The target is a PEGA domain-containing protein from Gammaproteobacteria, possibly just one domain of it. The site lies mostly on its β-strands, with a few loop residues, and the binder is a 126-residue nanobody. All structures and binding effects here are computed rather than measured.

Target sequence: MLNRLLTNLRVIALISTCLTLTACGAHYGAARFVSDPPGAEVINLDDGTVIGTTPVTMFWKDSTGTRQMVPIRLKKAGYYEKVSSFWLSMRHTSEKQALENAQVVEVSMQKKGE

Starting nanobody: QVQLVESGGGLVQAGDSLRLSCAASGRTFSDYYMGWFRQALGKEREFVAVISSSGRFTYYTDSVKGRFTISRDNAKNTVYLQMNSLKPEDTAVYYCARLKPKDLLDLTTDESYDYWGQGTQVTVSS

Backbone model:
């Protein structure tokens, strides 16, 4: 009985160690950008990457963080541009998992001359 | 509790340079985006510049782009605004501010910021 309990504690500790090692690996997050009206170009201002035109989904990979603030620009002809930031959750362990659970970022656009 | 104290303002001539500093007290300065705003006499407070927590992202209002540079030193809990080629229209009280720790914020409106300094006067004579 004691040997079985000690064996179970060692296995639990080993599993915990493996989990902490994988938690120090790559972290993923994803966001789906939606605007009103749709058709706004989304730019990641941290690195200048053109993400795409709303509605559009993007993923991020980071080796250390569990959250990051992402600065973005939305541009659409006839509308004032929006420069905003949002908190991206970096909780996923793969690109596929992140994309399947993308957080929604909704931005309302203001038409020029109104 | 966070306190922000601006310094380095003064009276200068057009074409001169001036460097503003914003000393932050409190913990976790390095976790926050920081901004500079200014308010000219009789006008609304307006956005000037913002810098990300790491310093990698910066953004400027069009009228100062290419002339002003925002920077930070997280070891000293300080944000800087280097102002070159100053013009009379740059005359204002300059405020340092900290971005709220909220989801989705417009970086260019003062409503997105929760702590403000008392301001430092910059006067540019022709």
């Amino acid at each position: 009985m004691l040997n079985r309990l000690l064996t179970n504690l060692r296995v639990i500790a080993l599993i915990s160690t493996c989990l902490t090692l994988t938690a120090c690996g790559a972290h993923y997050g994803a966001a789906r950008f939606v605007s009103d009206p749709p058709g706004a170009e989304v730019i990641n201002l941290d690195d200048g990457t053109v993400i795409g035109t709303t509605p559009v989904t993007m993923f991020w990979k980071d080796s250390t963080g569990t959250r990051q603030m992402v600065p973005i620009r939305l541009k659409k002809a006839g509308y004032y541009e929006k420069v905003s930031s949002f908190w991206l959750s970096m909780r996923h362990t793969s690109e596929k998992q992140a994309l399947e659970n993308a957080q929604v970022v909704e931005v309302s656009m203001q038409k020029k001359g109104e | 509790q966070v306190q922000l104290v601006e310094s380095g303002g003064g009276l200068v001539q057009a074409g001169d340079s001036l460097r503003l500093s914003c000393a932050a007290s409190g913990r976790t300065f390095s976790d926050y985006y920081m901004g500079w705003f200014r308010q000219a006499l009789g006008k609304e407070r307006e956005f000037v510049a913002v810098i990300s927590s790491s310093g990698r992202f910066t953004y400027y209002t069009d009228s100062v782009k290419g002339r002003f540079t925002i920077s930070r030193d997280n070891a000293k809990n300080t944000v800087y605004l280097q102002m070159n080629s100053l013009k009379p229209e740059d005359t204002a009280v300059y405020y340092c501010a900290r971005l709220k720790p909220k989801d989705l914020l417009d970086l260019t409106t003062d409503e997105s910021y929760d702590y403000w300094g008392q301001g430092t006067q910059v006067t540019v004579s022709s």

Numbering is sequential along each chain, with no antibody scheme. Initially, Tyr33 in CDR1 and Leu99 in CDR3 rest against target Met69. In CDR2, Phe57 covers target Leu45 and Pro71, while Tyr59 reaches target Glu81 and Val83. CDR3 also pairs with a target strand through the backbones of Leu105 and Leu107. Each variant adds substitutions to the best nanobody so far, the incumbent.

Compared with the starting design, the binder carrying p.Leu99His + p.Leu105His shows a large loss of predicted affinity. Leu99 lies against target Met69 and Leu105 shares a backbone hydrogen bond with target Ser85, but the variant has no reliable pose. Polar imidazoles may be poor replacements for one or both aliphatic side chains.

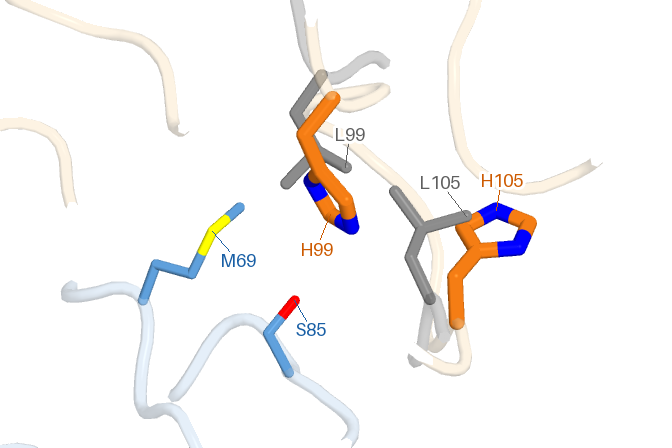
Binder p.Leu99His + p.Leu105His, old side chains in gray and new in orange, with target Met69 and Ser85 in blue. In every panel, a dashed line is a polar contact in that particular model; the discussion ignores those that don't recur across predictions.

The binder bearing p.Phe57Lys + p.Asp103Tyr is predicted to fall far short of the incumbent. Asp103 only grazes target Ser85 and Trp87, whereas Phe57 covers a hydrophobic patch. A charged lysine plausibly suits that patch badly, though without a dependable pose neither substitution can be singled out.

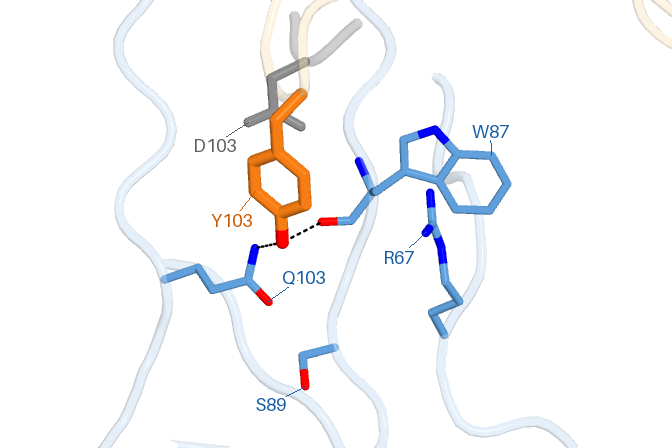
Binder p.Asp103Tyr with target Arg67, Trp87, Ser89 and Gln103.

The computed effect of p.Phe57Tyr + p.Tyr59Phe on affinity is strongly detrimental. Binder position 59 loses the hydroxyl suited to bonding with target Glu81, and position 57 gains one beside nonpolar target Leu45 and Pro71. Either could explain why the nanobody is no longer placed with confidence.

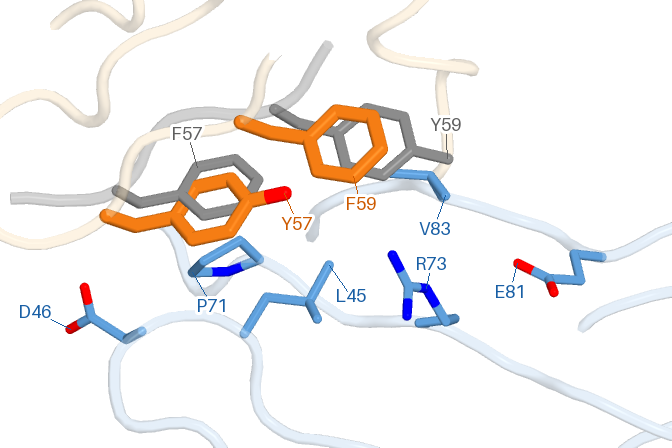
Binder p.Phe57Tyr + p.Tyr59Phe with target Leu45, Pro71, Glu81 and Val83.

For p.Asp103Tyr + p.Leu105Val, the predicted binding outlook is positive. Where Asp103 hardly engages, Tyr103 forms a backbone hydrogen bond with target Trp87 and also bonds to target Gln103 and the backbone of target Val104. Binder Val105 keeps the backbone bond to target Ser85, and valine generally suits extended strands. The new contacts point to tyrosine's reach and hydroxyl, although its contribution is not isolated. This variant becomes the incumbent.

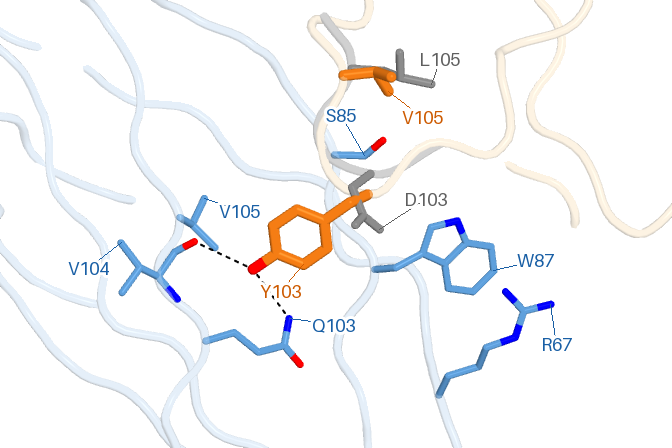
Binder p.Asp103Tyr + p.Leu105Val with target Ser85, Trp87, Gln103 and Val104.

Against this new incumbent, p.Phe57Asn + p.Val105Arg shows a steep drop in modelled affinity. No convincing pose remains. Asparagine offers little to target Leu45 and Pro71, and a long, charged arginine may disturb the pairing at target Ser85.

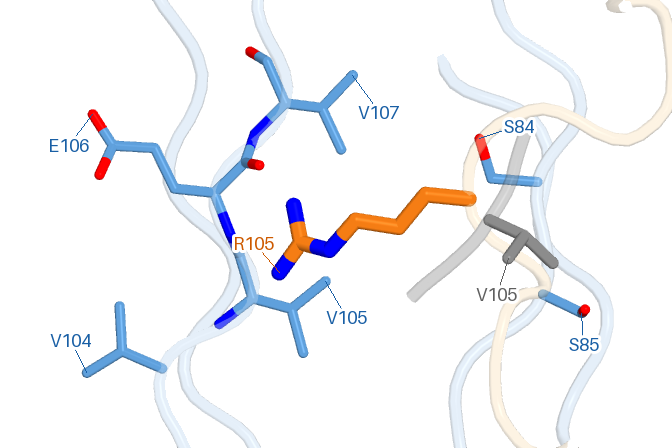
Binder p.Val105Arg, laid onto the earlier design's pose, with target Ser84, Ser85 and Val104 to Val107.

The binder bearing p.Tyr59Met + p.Leu99Trp is expected to underperform the incumbent by a wide margin. Methionine cannot reproduce tyrosine's hydrogen bond to target Glu81, and tryptophan may crowd target Met69. Both ideas are tentative, since the variant's placement is uncertain.

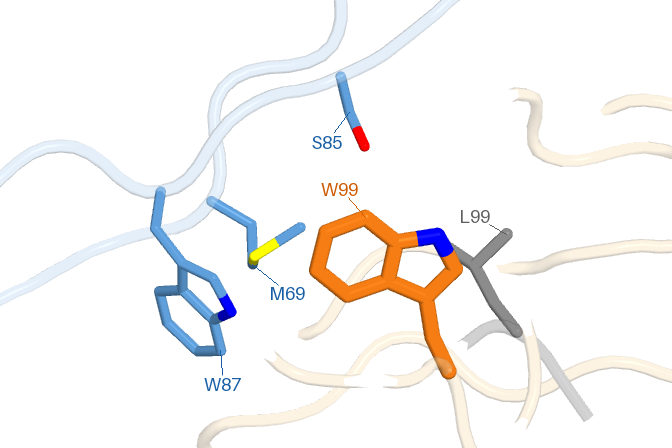
Binder p.Leu99Trp with target Met69, Ser85 and Trp87.

The predicted effect of p.Tyr103Met + p.Thr108Glu is severely detrimental. Methionine lacks tyrosine's means of bonding to target Gln103 and Val104, while glutamate adds charge where Thr108 brushes target Val83. There is no trustworthy pose to show which matters more.

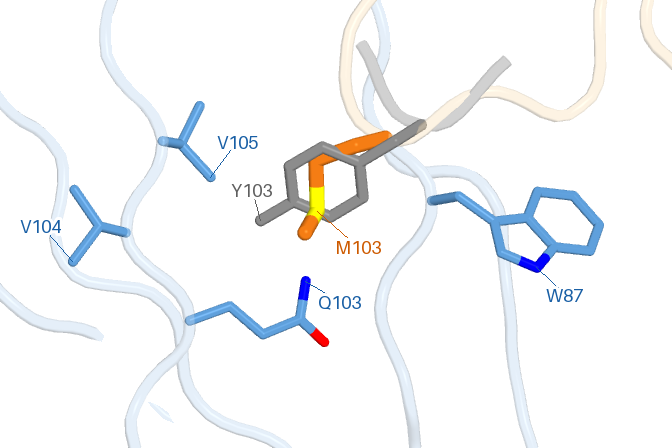
Binder p.Tyr103Met with target Trp87, Gln103, Val104 and Val105.

For p.Pro101Asp + p.Val105Tyr, the computed binding outlook is very poor. Pro101 only skims target Trp87, but its rigidity may shape CDR3, and a bulky ring at binder position 105 may hinder pairing with target Ser85. The variant finds no clear binding mode.

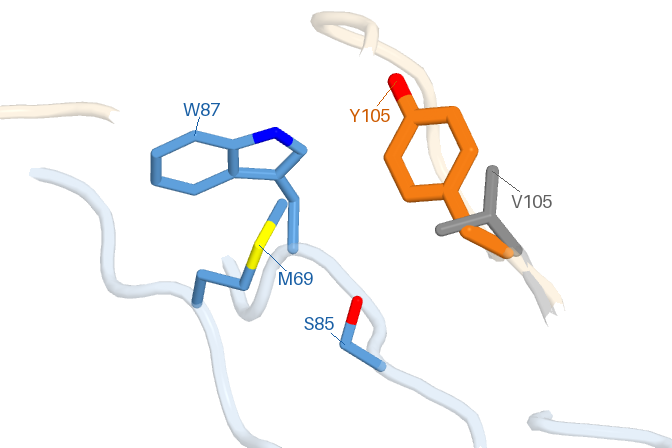
Binder p.Val105Tyr with target Met69, Ser85 and Trp87.

Relative to the incumbent, p.Asp106Gln + p.Leu107His shows a large loss of expected affinity. Neutral glutamine cannot keep Asp106's salt bridge to target Lys82. Histidine replaces a leucine that bonds to the backbone of target Val83 and lies along target Val83 to Ser85. Either change could account for the lack of a reliable pose.

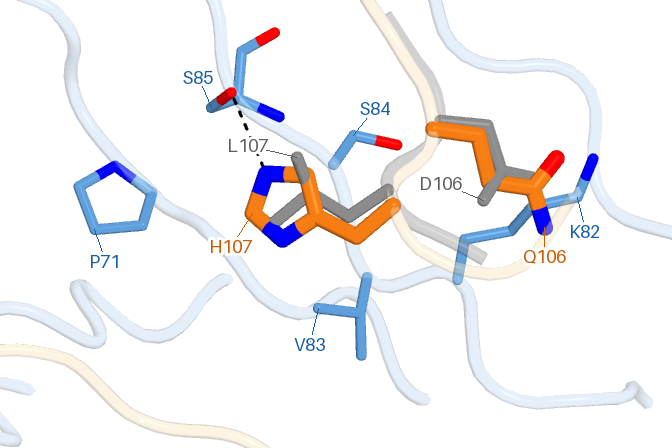
Binder p.Asp106Gln + p.Leu107His with target Pro71 and Lys82 to Ser85.

The binder bearing p.Tyr103Val + p.Thr108Tyr is predicted to do far worse than the incumbent. Val103 retains the backbone bond to target Trp87 but loses those to target Gln103 and Val104. Binder Tyr59 also lets go of target Glu81, and Leu107 of target Ser85. In return, Tyr108 settles against target Val83, Tyr33 reaches target Pro71 and Asp106 bonds to target Ser84. These gains apparently cannot offset the losses.

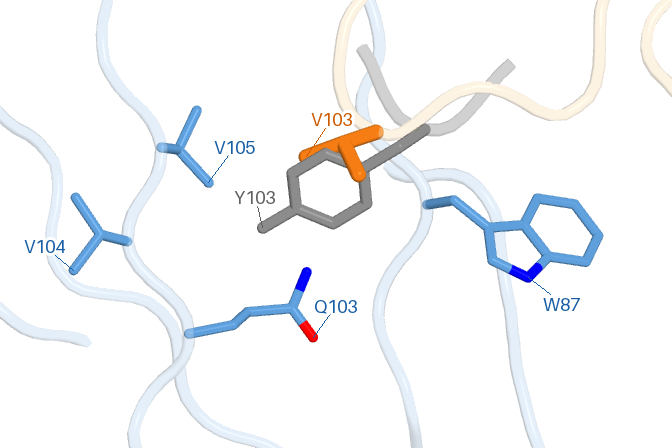
Binder p.Tyr103Val with target Trp87, Gln103, Val104 and Val105.

The modelled effect of p.Leu99Phe + p.Asp106Asn on affinity is strongly detrimental. Asparagine keeps aspartate's size but drops the charge that pairs with target Lys82, and a rigid ring may fit target Met69 less well than leucine does. The complex is too uncertain to check either idea.

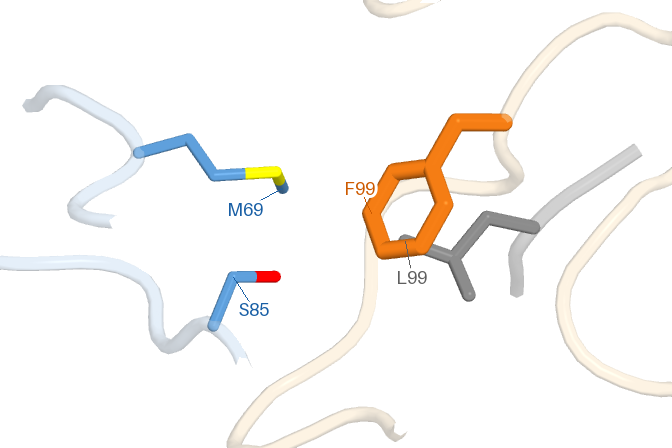
Binder p.Leu99Phe with target Met69 and Ser85.

For p.Tyr59Ile + p.Pro101Ile, the predicted binding outlook is negative. Ile59 still contacts target Val83 but cannot bond to target Glu81. Ile101 now leans on target Trp87 and binder Val105 on target Ser85, while Leu99 loses target Met69. The added packing seems worth less than the contacts surrendered.

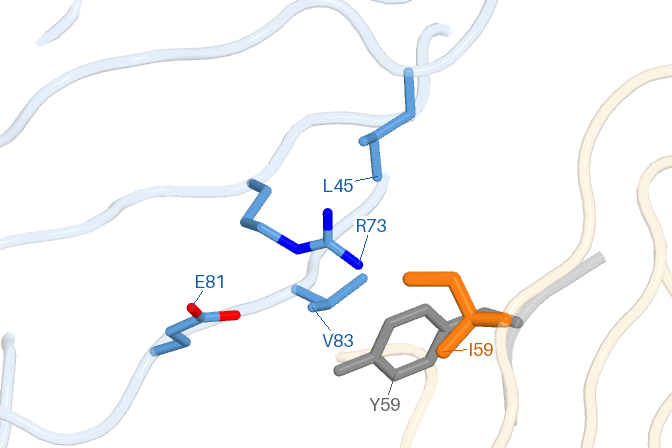
Binder p.Tyr59Ile with target Leu45, Arg73, Glu81 and Val83.

Compared with the incumbent, p.Pro101Val + p.Tyr103Thr shows a loss of computed affinity. Val101 gains contact with target Trp87, and Thr103 keeps the backbone bond to it. Threonine appears too short to reach target Gln103 and Val104, so a hydroxyl alone is probably not enough.

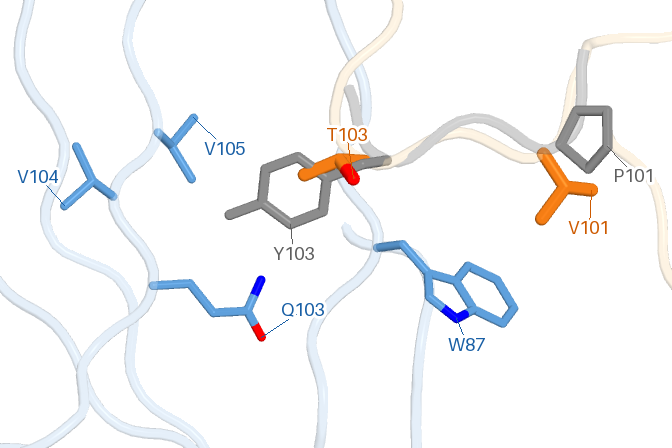
Binder p.Pro101Val + p.Tyr103Thr with target Trp87, Gln103 and Val104.

The binder bearing p.Tyr59Ser + p.Val105Ile is expected to underperform the incumbent. Ile105 preserves the backbone bond to target Ser85, but Ser59 loses target Glu81 and only brushes target Arg73 and Val83. That makes the small serine the likelier cause.

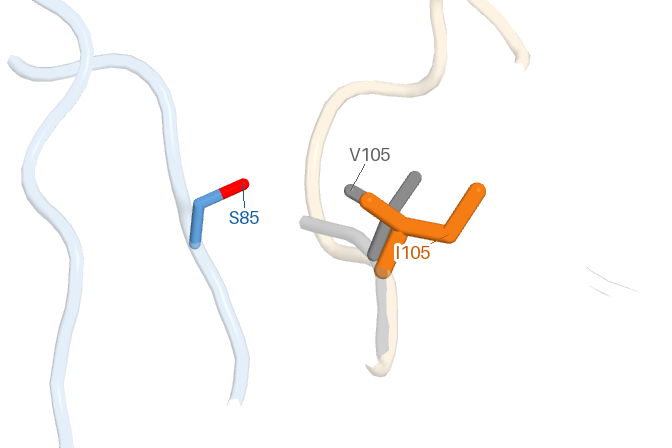
Binder p.Val105Ile with target Ser85.

The predicted effect of p.Tyr33Phe + p.Phe57Ile is heavily detrimental. The ring against target Met69 loses its hydroxyl, and the ring over target Leu45 and Pro71 becomes a branched chain. No dependable pose results, suggesting that hydrophobicity alone is insufficient at one or both positions.

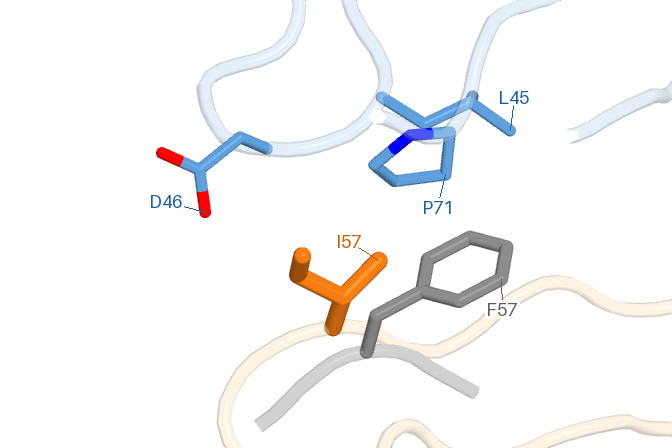
Binder p.Phe57Ile with target Leu45, Asp46 and Pro71.

For p.Phe57Leu + p.Leu107Ile, the modelled binding outlook is strongly negative. Leucine lacks the flat face that Phe57 presents to target Pro71, and isoleucine moves a branch next to the backbone that pairs with target Val83. Shape may matter, but the variant cannot be placed well enough to tell.

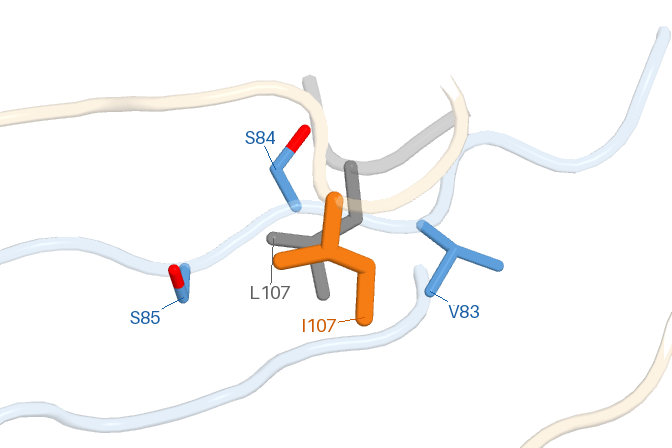
Binder p.Leu107Ile with target Val83, Ser84 and Ser85.

Against the incumbent, p.Tyr59Val + p.Leu107Gly shows a sharp fall in predicted affinity. Valine has no polar group for target Glu81, while glycine removes the side chain lying along target Val83 to Ser85 and probably loosens the loop. No credible pose emerges.

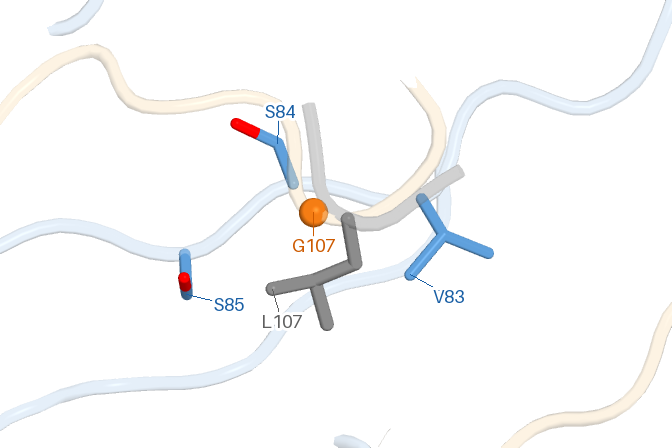
Binder p.Leu107Gly with target Val83, Ser84 and Ser85.

The binder bearing p.Lys100Ala + p.Lys102Glu is predicted to outperform the incumbent. Binder position 100 has no persistent target contact before or after, and Glu102 merely grazes target Met69 and Trp87, as Lys102 does. The contacts do not explain the gain, though reduced positive charge or altered loop preferences might. Both substitutions are carried forward.

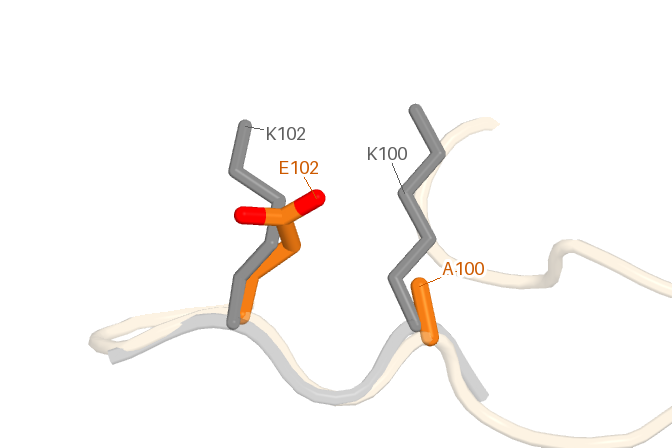
Binder p.Lys100Ala + p.Lys102Glu, with no target residue near enough to draw.

The computed effect of p.Ala100Gly + p.Tyr103Glu on this incumbent's affinity is strongly detrimental. Glu103 keeps both the backbone bond and the packing with target Trp87, but loses the bonds to target Gln103 and Val104. Gly100, like alanine, makes no lasting contact and may add unhelpful flexibility.

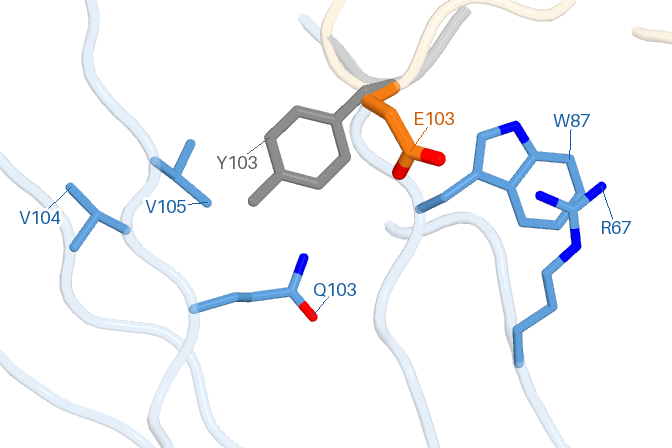
Binder p.Tyr103Glu with target Arg67, Trp87, Gln103 and Val104.

The best design overall carries p.Lys100Ala + p.Lys102Glu + p.Asp103Tyr + p.Leu105Val. It is predicted to be far better than the start, with moderate confidence in its modelled interface.

Final nanobody: QVQLVESGGGLVQAGDSLRLSCAASGRTFSDYYMGWFRQALGKEREFVAVISSSGRFTYYTDSVKGRFTISRDNAKNTVYLQMNSLKPEDTAVYYCARLAPEYLVDLTTDESYDYWGQGTQVTVSS

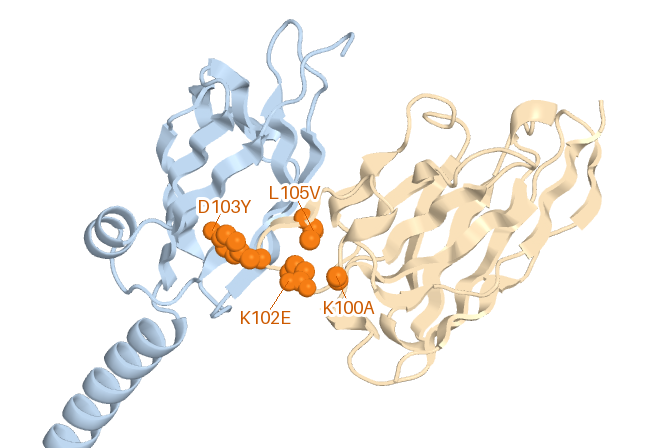
The final complex, with the target in pale blue, the binder in pale orange and side chains that differ from the start as orange spheres.

The predictions favor a CDR3 whose backbone at positions 103, 105 and 107 pairs with target Trp87, Ser85 and Val83, respectively. They prefer tyrosine at 103 to reach target Gln103 and Val104, a compact aliphatic residue at 105 and leucine at 107. Binder Leu104, never varied, adds packing against target Phe86 and Val105. Around this stretch, they favor Phe57 over target Leu45 and Pro71, Tyr59 bridging target Glu81 and Val83, and Tyr33 and Leu99 against target Met69. Binder Asp106, which can pair with target Lys82, looks worth keeping, as do Ala100 and Glu102 in place of lysines.

The predictions disfavor binders that replace Phe57, Tyr59, Tyr103 or Leu107, neutralize Asp106, put a ring at 99, or put a ring or arginine at 105. Extra packing from positions 101 or 108 does not appear to make up for lost hydrogen bonds. Because every variant changes two residues, these single-position preferences remain inferences.